Designing a minibinder against the methyltransferase RsmD

The target is RsmD, a 16S rRNA guanine methyltransferase, from an unclassified Candidatus Epulonipiscium. The site combines a strand, the loop after it and a neighbouring helical surface.

Target sequence: MRVIGGTRRGTKLQSLEGETTRPTTDRIKETLFNMINFDLPECTFLDLFSGSGSIGIEALSRGAKEAIFVEKDKEAFQIIRKNIEKTRLQENSIVHNREVEKVFKMLSKKEFDVIFMDPPYHYENIEDILYKIVENNILAKDGKIIIENSSDALPVKCNKLKIVREKVFRTTTLTFWEKI

Starting binder, 63 residues: ERVYYRFRNGFLTLEFEDGDSDRLRLDRPPDIRDDRREIDVRYDPDGNPRDLKRVRAYRLDDR

The predicted pose of the binder on its target:
Amino acid sequence: MRVIGGTRRGTKLQSLEGETTRPTTDRIKETLFNMINFDLPECTFLDLFSGSGSIGIEALSRGAKEAIFVEKDKEAFQIIRKNIEKTRLQENSIVHNREVEKVFKMLSKKEFDVIFMDPPYHYENIEDILYKIVENNILAKDGKIIIENSSDALPVKCNKLKIVREKVFRTTTLTFWEKI
Amino acid sequence: ERVYYRFRNGFLTLEFEDGDSDRLRLDRPPDIRDDRREIDVRYDPDGNPRDLKRVRAYRLDDR
Repeated sequence: MRVIGGTRRGTKLQSLEGETTRPTTDRIKETLFNMINFDLPECTFLDLFSGSGSIGIEALSRGAKEAIFVEKDKEAFQIIRKNIEKTRLQENSIVHNREVEKVFKMLSKKEFDVIFMDPPYHYENIEDILYKIVENNILAKDGKIIIENSSDALPVKCNKLKIVREKVFRTTTLTFWEKI
Repeated sequence: ERVYYRFRNGFLTLEFEDGDSDRLRLDRPPDIRDDRREIDVRYDPDGNPRDLKRVRAYRLDDR
């Protein structure tokens, strides 16, 4: 996989197992970044369940001021660090090797303009994550939360946030949330 | 490529022949209040919100 646009365009990234076998992943990534392109310059970006870090790195390449990556898996954490080094984005990156559920107090002194999450298949606690984002006040006033999930997942509810857009790519859905 | 629309509960849903769809929250009903058989929608087919295209969409069945 590679950085698609911005100042690091074309840089090859190390993948996690399974990420390179899905051509629609690149289409989804390209469409996502087209949709948020005007939110990225000088933004503070949060990449939850970061995997290889390709989403947060793309945001930095396209002008994000800072990206914070949260990934509990030690192998994935090391891949994120390698990919940040390959792209020379170390000074704009913070990487936490922690469970997403446990990171929010650590983040509570920041406001994020864009929060992206791609939880593992069958992850059951998305509603709790949204609650914690709201409770810890980490979403900026005009900020966006973007959830990549399986299209067959149960509906997610949060009464403090509203869905403003859902884009379905057959089996994968991007859902966009904002403050009410 | 033919595009279909449904407007319901404050959302405009566009369905594409390739199986993709896009559901957009509208703050108020656009110029589709007549629920016409076909409408023109300003839409960002590649995701770029500053590059809206006029897309002809056909009414989706209510069932």

The target's strand runs from K162 to V168, followed by F169 and R170, and the helical surface presents R27, T31, N34, M35 and F38. The binder pairs its third strand with the target's and lays a loop against the helical part. All structures and binding outcomes here are computational estimates, and none has been measured. Each mutant is made from, and compared with, the best design so far, which I call the parent. Mutations always refer to the binder.

The first mutant, D20A with D44E and N48V, ranks far lower than the starting design. In the parent, D20 forms a salt bridge with the target's R27, D44 forms one with R165, and N48 just grazes N34 and F38. Alanine cannot keep the pairing with R27, which is one possible cause, but the mutant has no reliable pose to inspect.

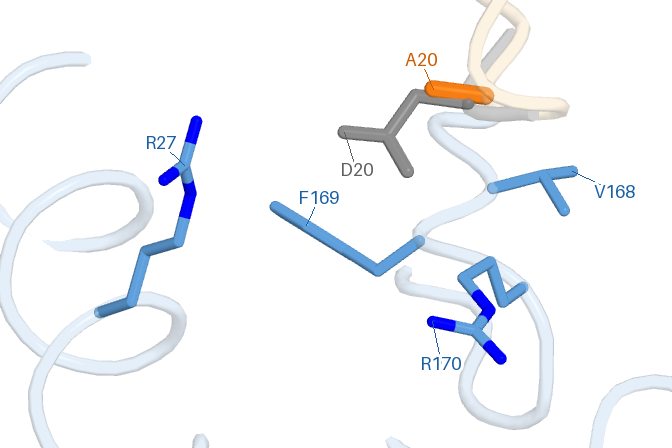
D20A near target R27, V168, F169 and R170, with the old side chain gray, the new one orange and target residues blue. Only one of the repeated predictions is pictured each time, with dashes for its possible hydrogen bonds; the text goes by what most predictions agree on, which may be fewer bonds.

With F11S, G47R and P49A, computed binding drops sharply, and the model cannot place the binder with confidence. The parent rests F11 on the target's I163 and P49 on M35 and F38, while G47 makes a backbone hydrogen bond with M35. Shrinking two nonpolar contacts could be costly, as could bringing an arginine to a site already rich in positive charge.

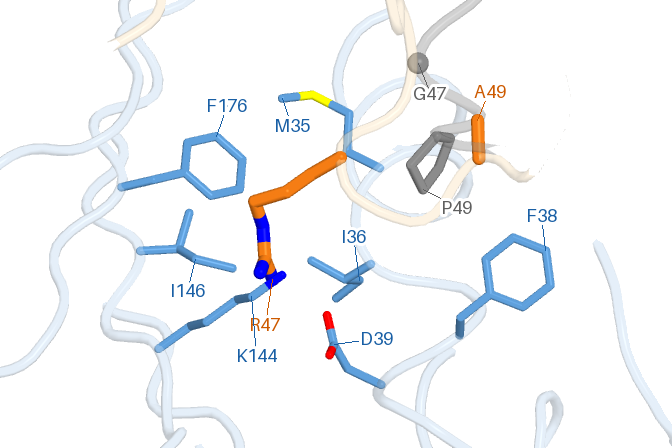
G47R and P49A laid onto the parent's pose, with target residues including M35, I36, F38 and D39.

D44S alone is predicted to bind more tightly and becomes the parent. This loop position gives up its salt bridge with the target's R165, serine makes no steady contact in its place, and the backbone bond from G47 to M35 also goes. The contacts don't explain the gain, but evidently a modelled salt bridge is not always worth keeping.

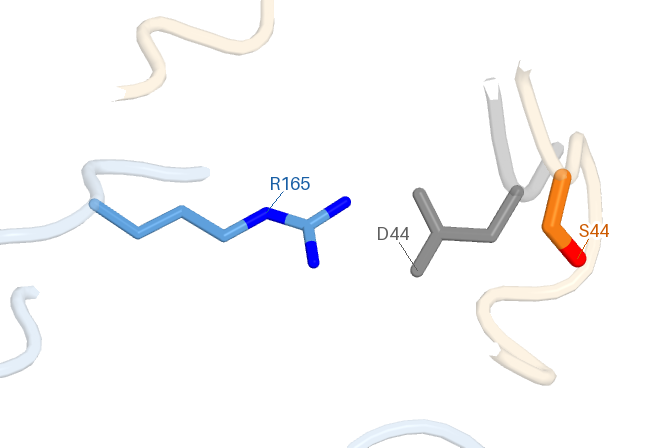
D44S beside target R165.

Combining F11W, D20T and R23Q gives a far lower rank. Tryptophan packs against the target's I163 and V164, where this parent's F11 only brushes I163. However, T20 loses the salt bridge to R27, the packing on V168 and a hydrogen bond to the R170 backbone. Q23 keeps the backbone bond to E166 but loses arginine's salt bridge and packing there. My inference is that extra aromatic contact cannot pay for the losses along the strand.

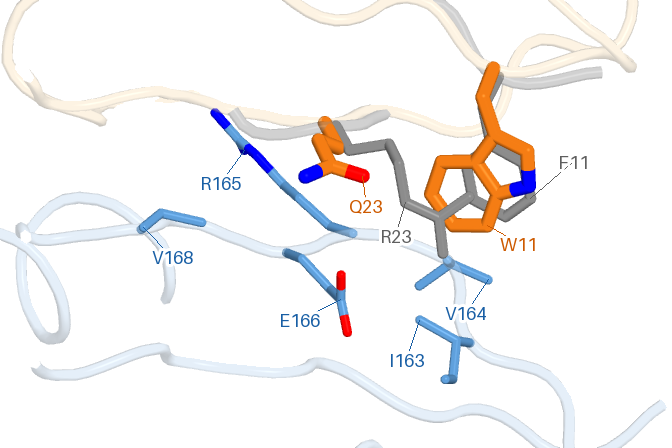
R23Q and F11W with target I163, V164, R165, E166 and V168.

The mutant carrying S21D, R23V and S44N is far inferior by the score and has no trustworthy pose. In the parent, S21 and R23 hydrogen-bond through their backbones to the target's V168 and E166, and S44 has no steady partner. Valine removes the charge that pairs with E166, and aspartate adds a negative one nearby while being a poor strand former. Either could unsettle the pairing.

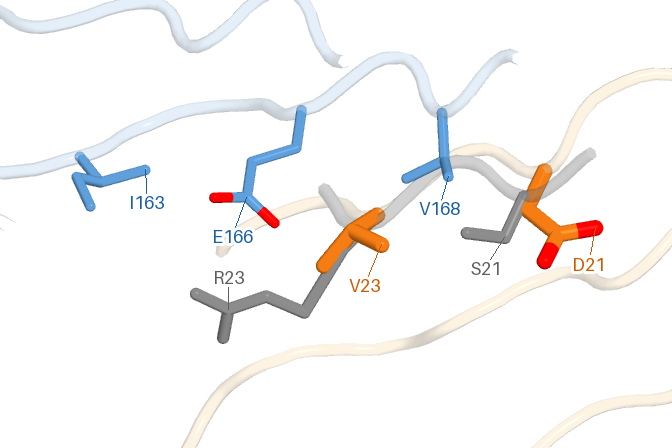
R23V and S21D with target I163, E166 and V168.

R8E, S21Q and P45L together raise computed binding, and all three are carried forward. Position 8, in the binder's first strand, and position 45, in the loop, have no steady target contact before or after. Q21 keeps the backbone bond to the target's V168 and adds side-chain packing on it, while D20 stops packing there. Glutamine's longer reach is a plausible benefit, although it is not tested alone.

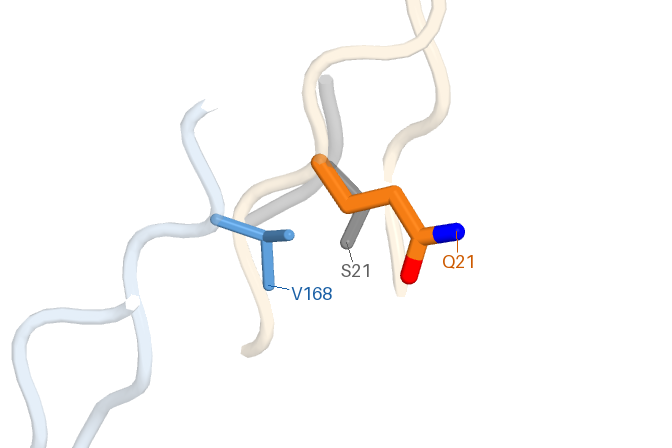
S21Q beside target V168.

D34I, R36G and D46N leave the ranking essentially unchanged, so the parent stays. Binder loop positions 34 and 36 make no lasting contact in either form, and N46 keeps the backbone hydrogen bond that D46 makes to the target's N34. Elsewhere, the binder's D27 gains a salt bridge with K162, and its R28 gains one with E178 while approaching the like-charged K162. These additions bring no net benefit.

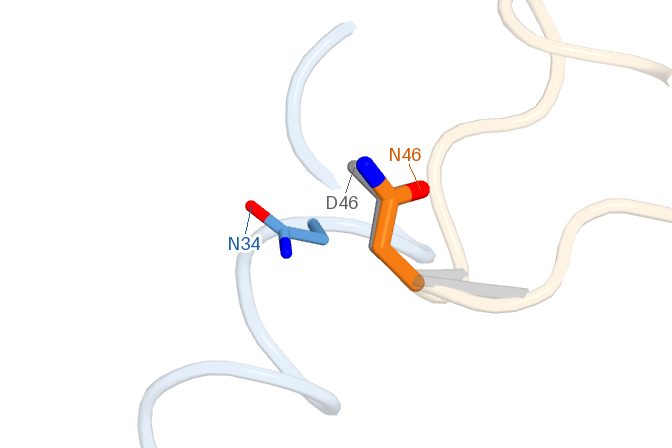
D46N beside target N34.

Next come P29V, R36G and G47E, which rank higher and make the new parent. Neither 29 nor 36 holds a steady contact before or after. Where G47 only skims the target's N34 and M35, glutamate packs on T31 and M35 and forms a salt bridge with K167, a sensible match for a spot with both nonpolar surface and positive charge. The binder's R28 also packs on V164 and pairs with E178, though close to K162, and D46 loses its bond to N34. With so much shifting, E47 cannot take sole credit.

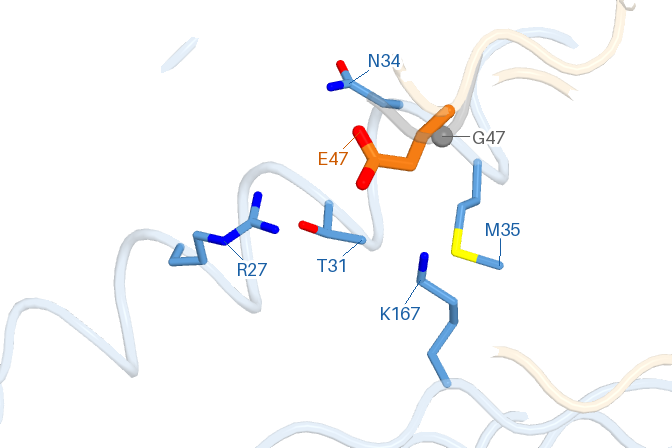
G47E with target R27, T31, N34, M35 and K167.

Predicted binding is much weaker for Q21R, R23M and Y43N, with no dependable pose. Methionine cannot reproduce the parent's salt bridge from R23 to the target's E166, and an arginine at 21, over V168, apparently cannot stand in for it. Y43 lies only lightly against R165 and K167, but replacing an aromatic strand residue might also disturb the binder's own fold.

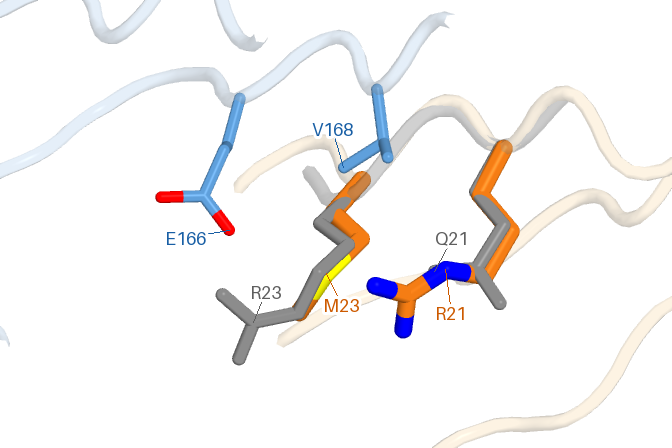
R23M and Q21R with target E166 and V168.

The single mutation L24F ranks lower. Both side chains pack against the target's R165 from the middle of the pairing strand, so the contacts offer no clear reason. Perhaps the rigid ring fits this space less well than leucine.

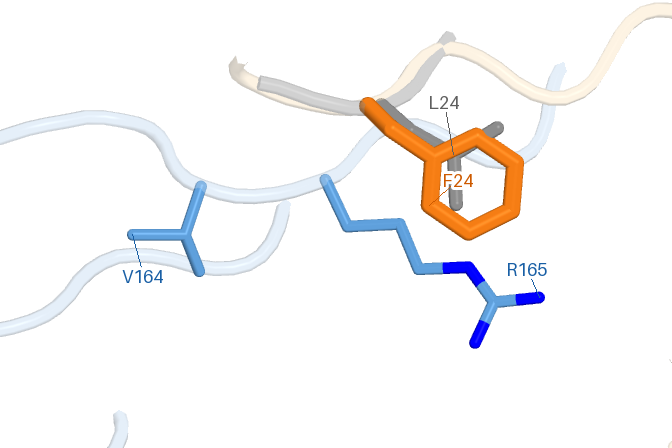
L24F with target V164 and R165.

Computed binding falls a long way with D20E, Q21S and R28G. E20 preserves aspartate's salt bridge with the target's R27 and its packing on F169. S21 keeps the backbone bond to V168 but no longer packs on it, and G28 gives up both the packing on V164 and the salt bridge with E178. Those losses are the likelier cause, and relieving the repulsion between R28 and K162 does not make up for them.

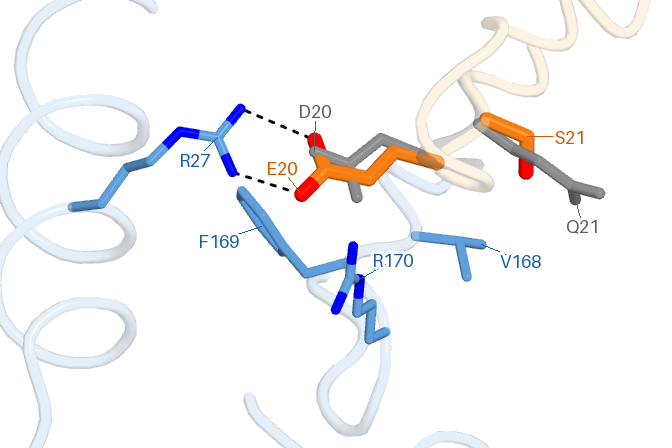
D20E and Q21S with target R27, V168, F169 and R170.

R25W, on its own, is predicted to bind more weakly. The parent's arginine sits near the target's K162, another positive charge. Tryptophan removes that pairing and still packs on K162 and V164, with the backbone bond to V164 intact. The contacts therefore don't account for the decline, though a flexible side chain may suit this spot better than a bulky ring.

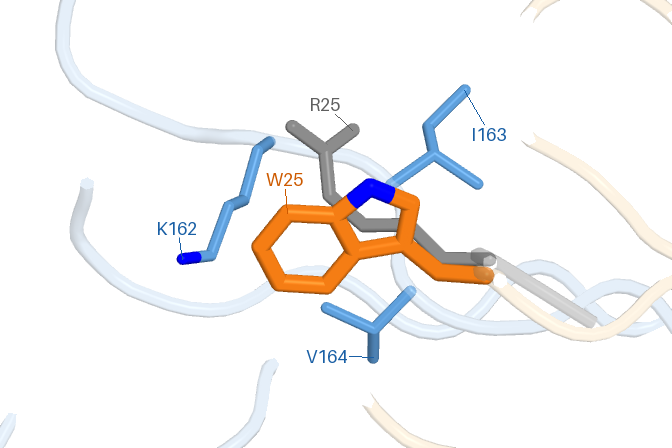
R25W with target K162, I163 and V164.

Q21E, R23K and R50E together are inferior by the score. E21 makes the same contacts with the target's V168 as glutamine. K23 keeps the backbone bond and packs on E166 and V168, but misses the salt bridge despite its charge, and E50 loses arginine's packing on F38. The surroundings shift too: S44 gains a backbone bond to R165 and L45 packs on T31 and M35, while D22 loses its salt bridge to K167, R25 comes off K162 and E47 comes off T31. The losses seem to outweigh the gains.

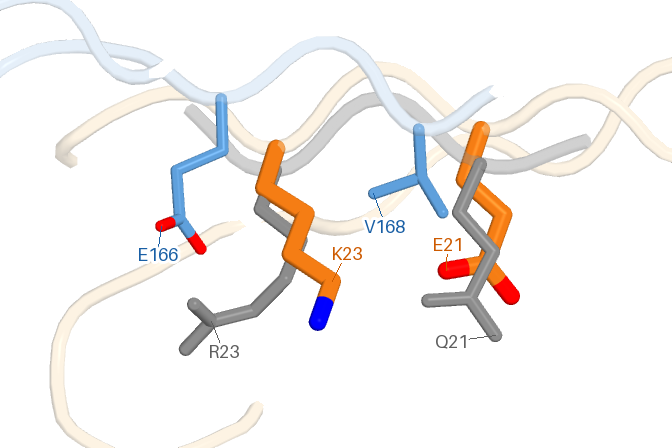
R23K and Q21E with target E166 and V168.

A mutant with D20E, E47G and K53R ranks about level with the parent and is not kept. E20 again holds the target's R27 and F169, and position 53 has no steady contact either way. G47 surrenders the packing on T31 and M35 and the salt bridge to K167, while D46 regains its bond to N34 and R25 stops packing on K162. So glutamate looks acceptable at 20, and E47 appears less essential than its contacts suggest.

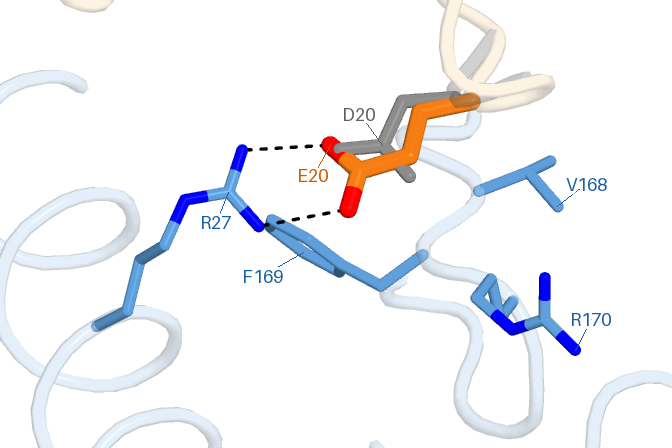
D20E with target R27, V168, F169 and R170.

F11Y, D20S and D22Q send computed binding steeply down and leave the pose uncertain. Tyrosine adds a hydroxyl to the ring that meets the target's I163. Probably more important, the other two mutations remove the acids that pair with R27 and, from position 22, with R165 and K167.

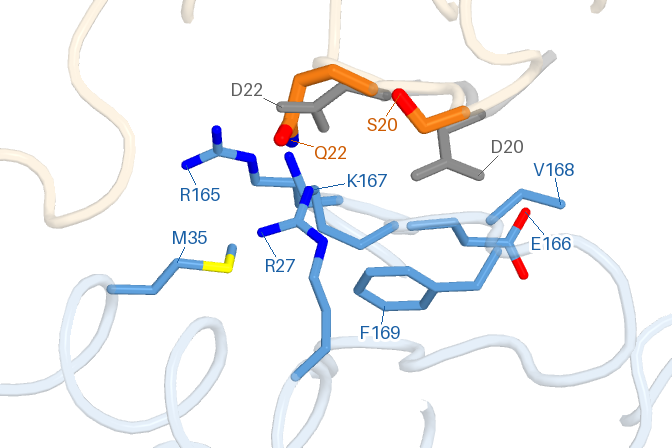
D20S and D22Q laid onto the parent's pose, with target residues including R27, R165, K167 and F169.

Q21E with D22Q and R23E also ranks far lower, without a convincing pose. D22Q neutralizes the partner of the target's R165 and K167, and R23E puts an acid opposite the acidic E166, with another beside it over V168. A charge mismatch along the strand is the natural reading.

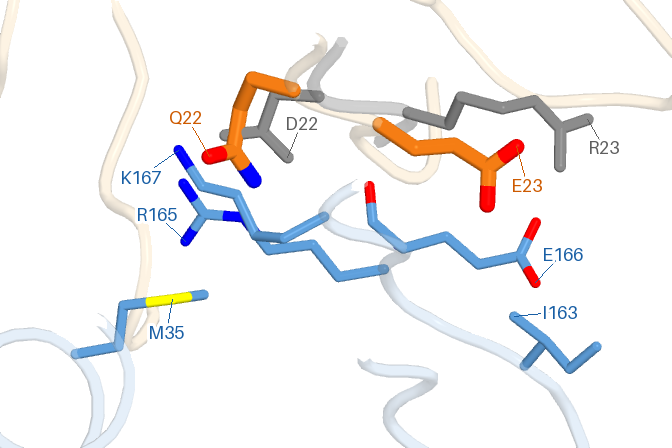
D22Q and R23E laid onto the parent's pose, with target M35, I163, R165, E166 and K167.

The best design overall carries R8E, S21Q, P29V, R36G, D44S, P45L and G47E. It ranks far higher than the start, and its interface is predicted with confidence.

Its sequence is: ERVYYRFENGFLTLEFEDGDQDRLRLDRVPDIRDDGREIDVRYSLDENPRDLKRVRAYRLDDR

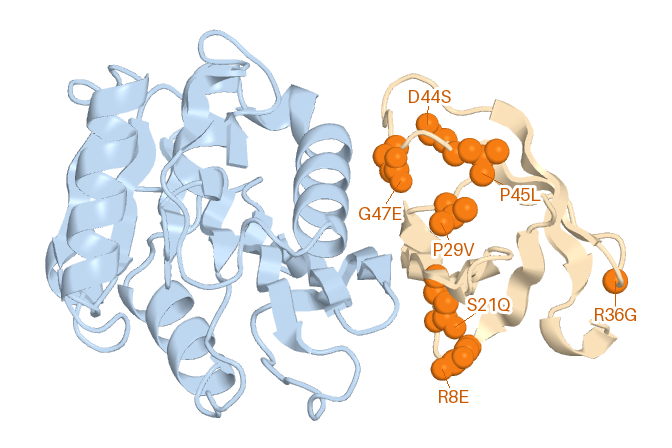
The final complex, with the target pale blue, the binder pale orange and side chains that differ from the start as orange spheres.

The predictions favor a binder whose strand pairs with the target's V164, E166 and V168 and matches the surrounding charges. That means an acid at 20 for R27, aspartate at 22 for R165 and K167, and arginine at 23 for E166. Every mutant lacking one of these ranks lower, although each carries other mutations too. Glutamine at 21 supplies packing on V168, and arginine at 28 reaches V164 and E178. Single mutations support leucine at 24 and arginine at 25 over the aromatics tried, and serine over aspartate at 44.

Around that strand, the best model keeps F11 on the target's I163 and both P49 and R50 on F38. Glutamate at 47 suits T31, M35 and K167, though a mutant with glycine there does about as well. Avoid neutralizing or reversing the strand's matched charges, putting bulky rings at 24 or 25, and assuming that an extra salt bridge will improve predicted binding.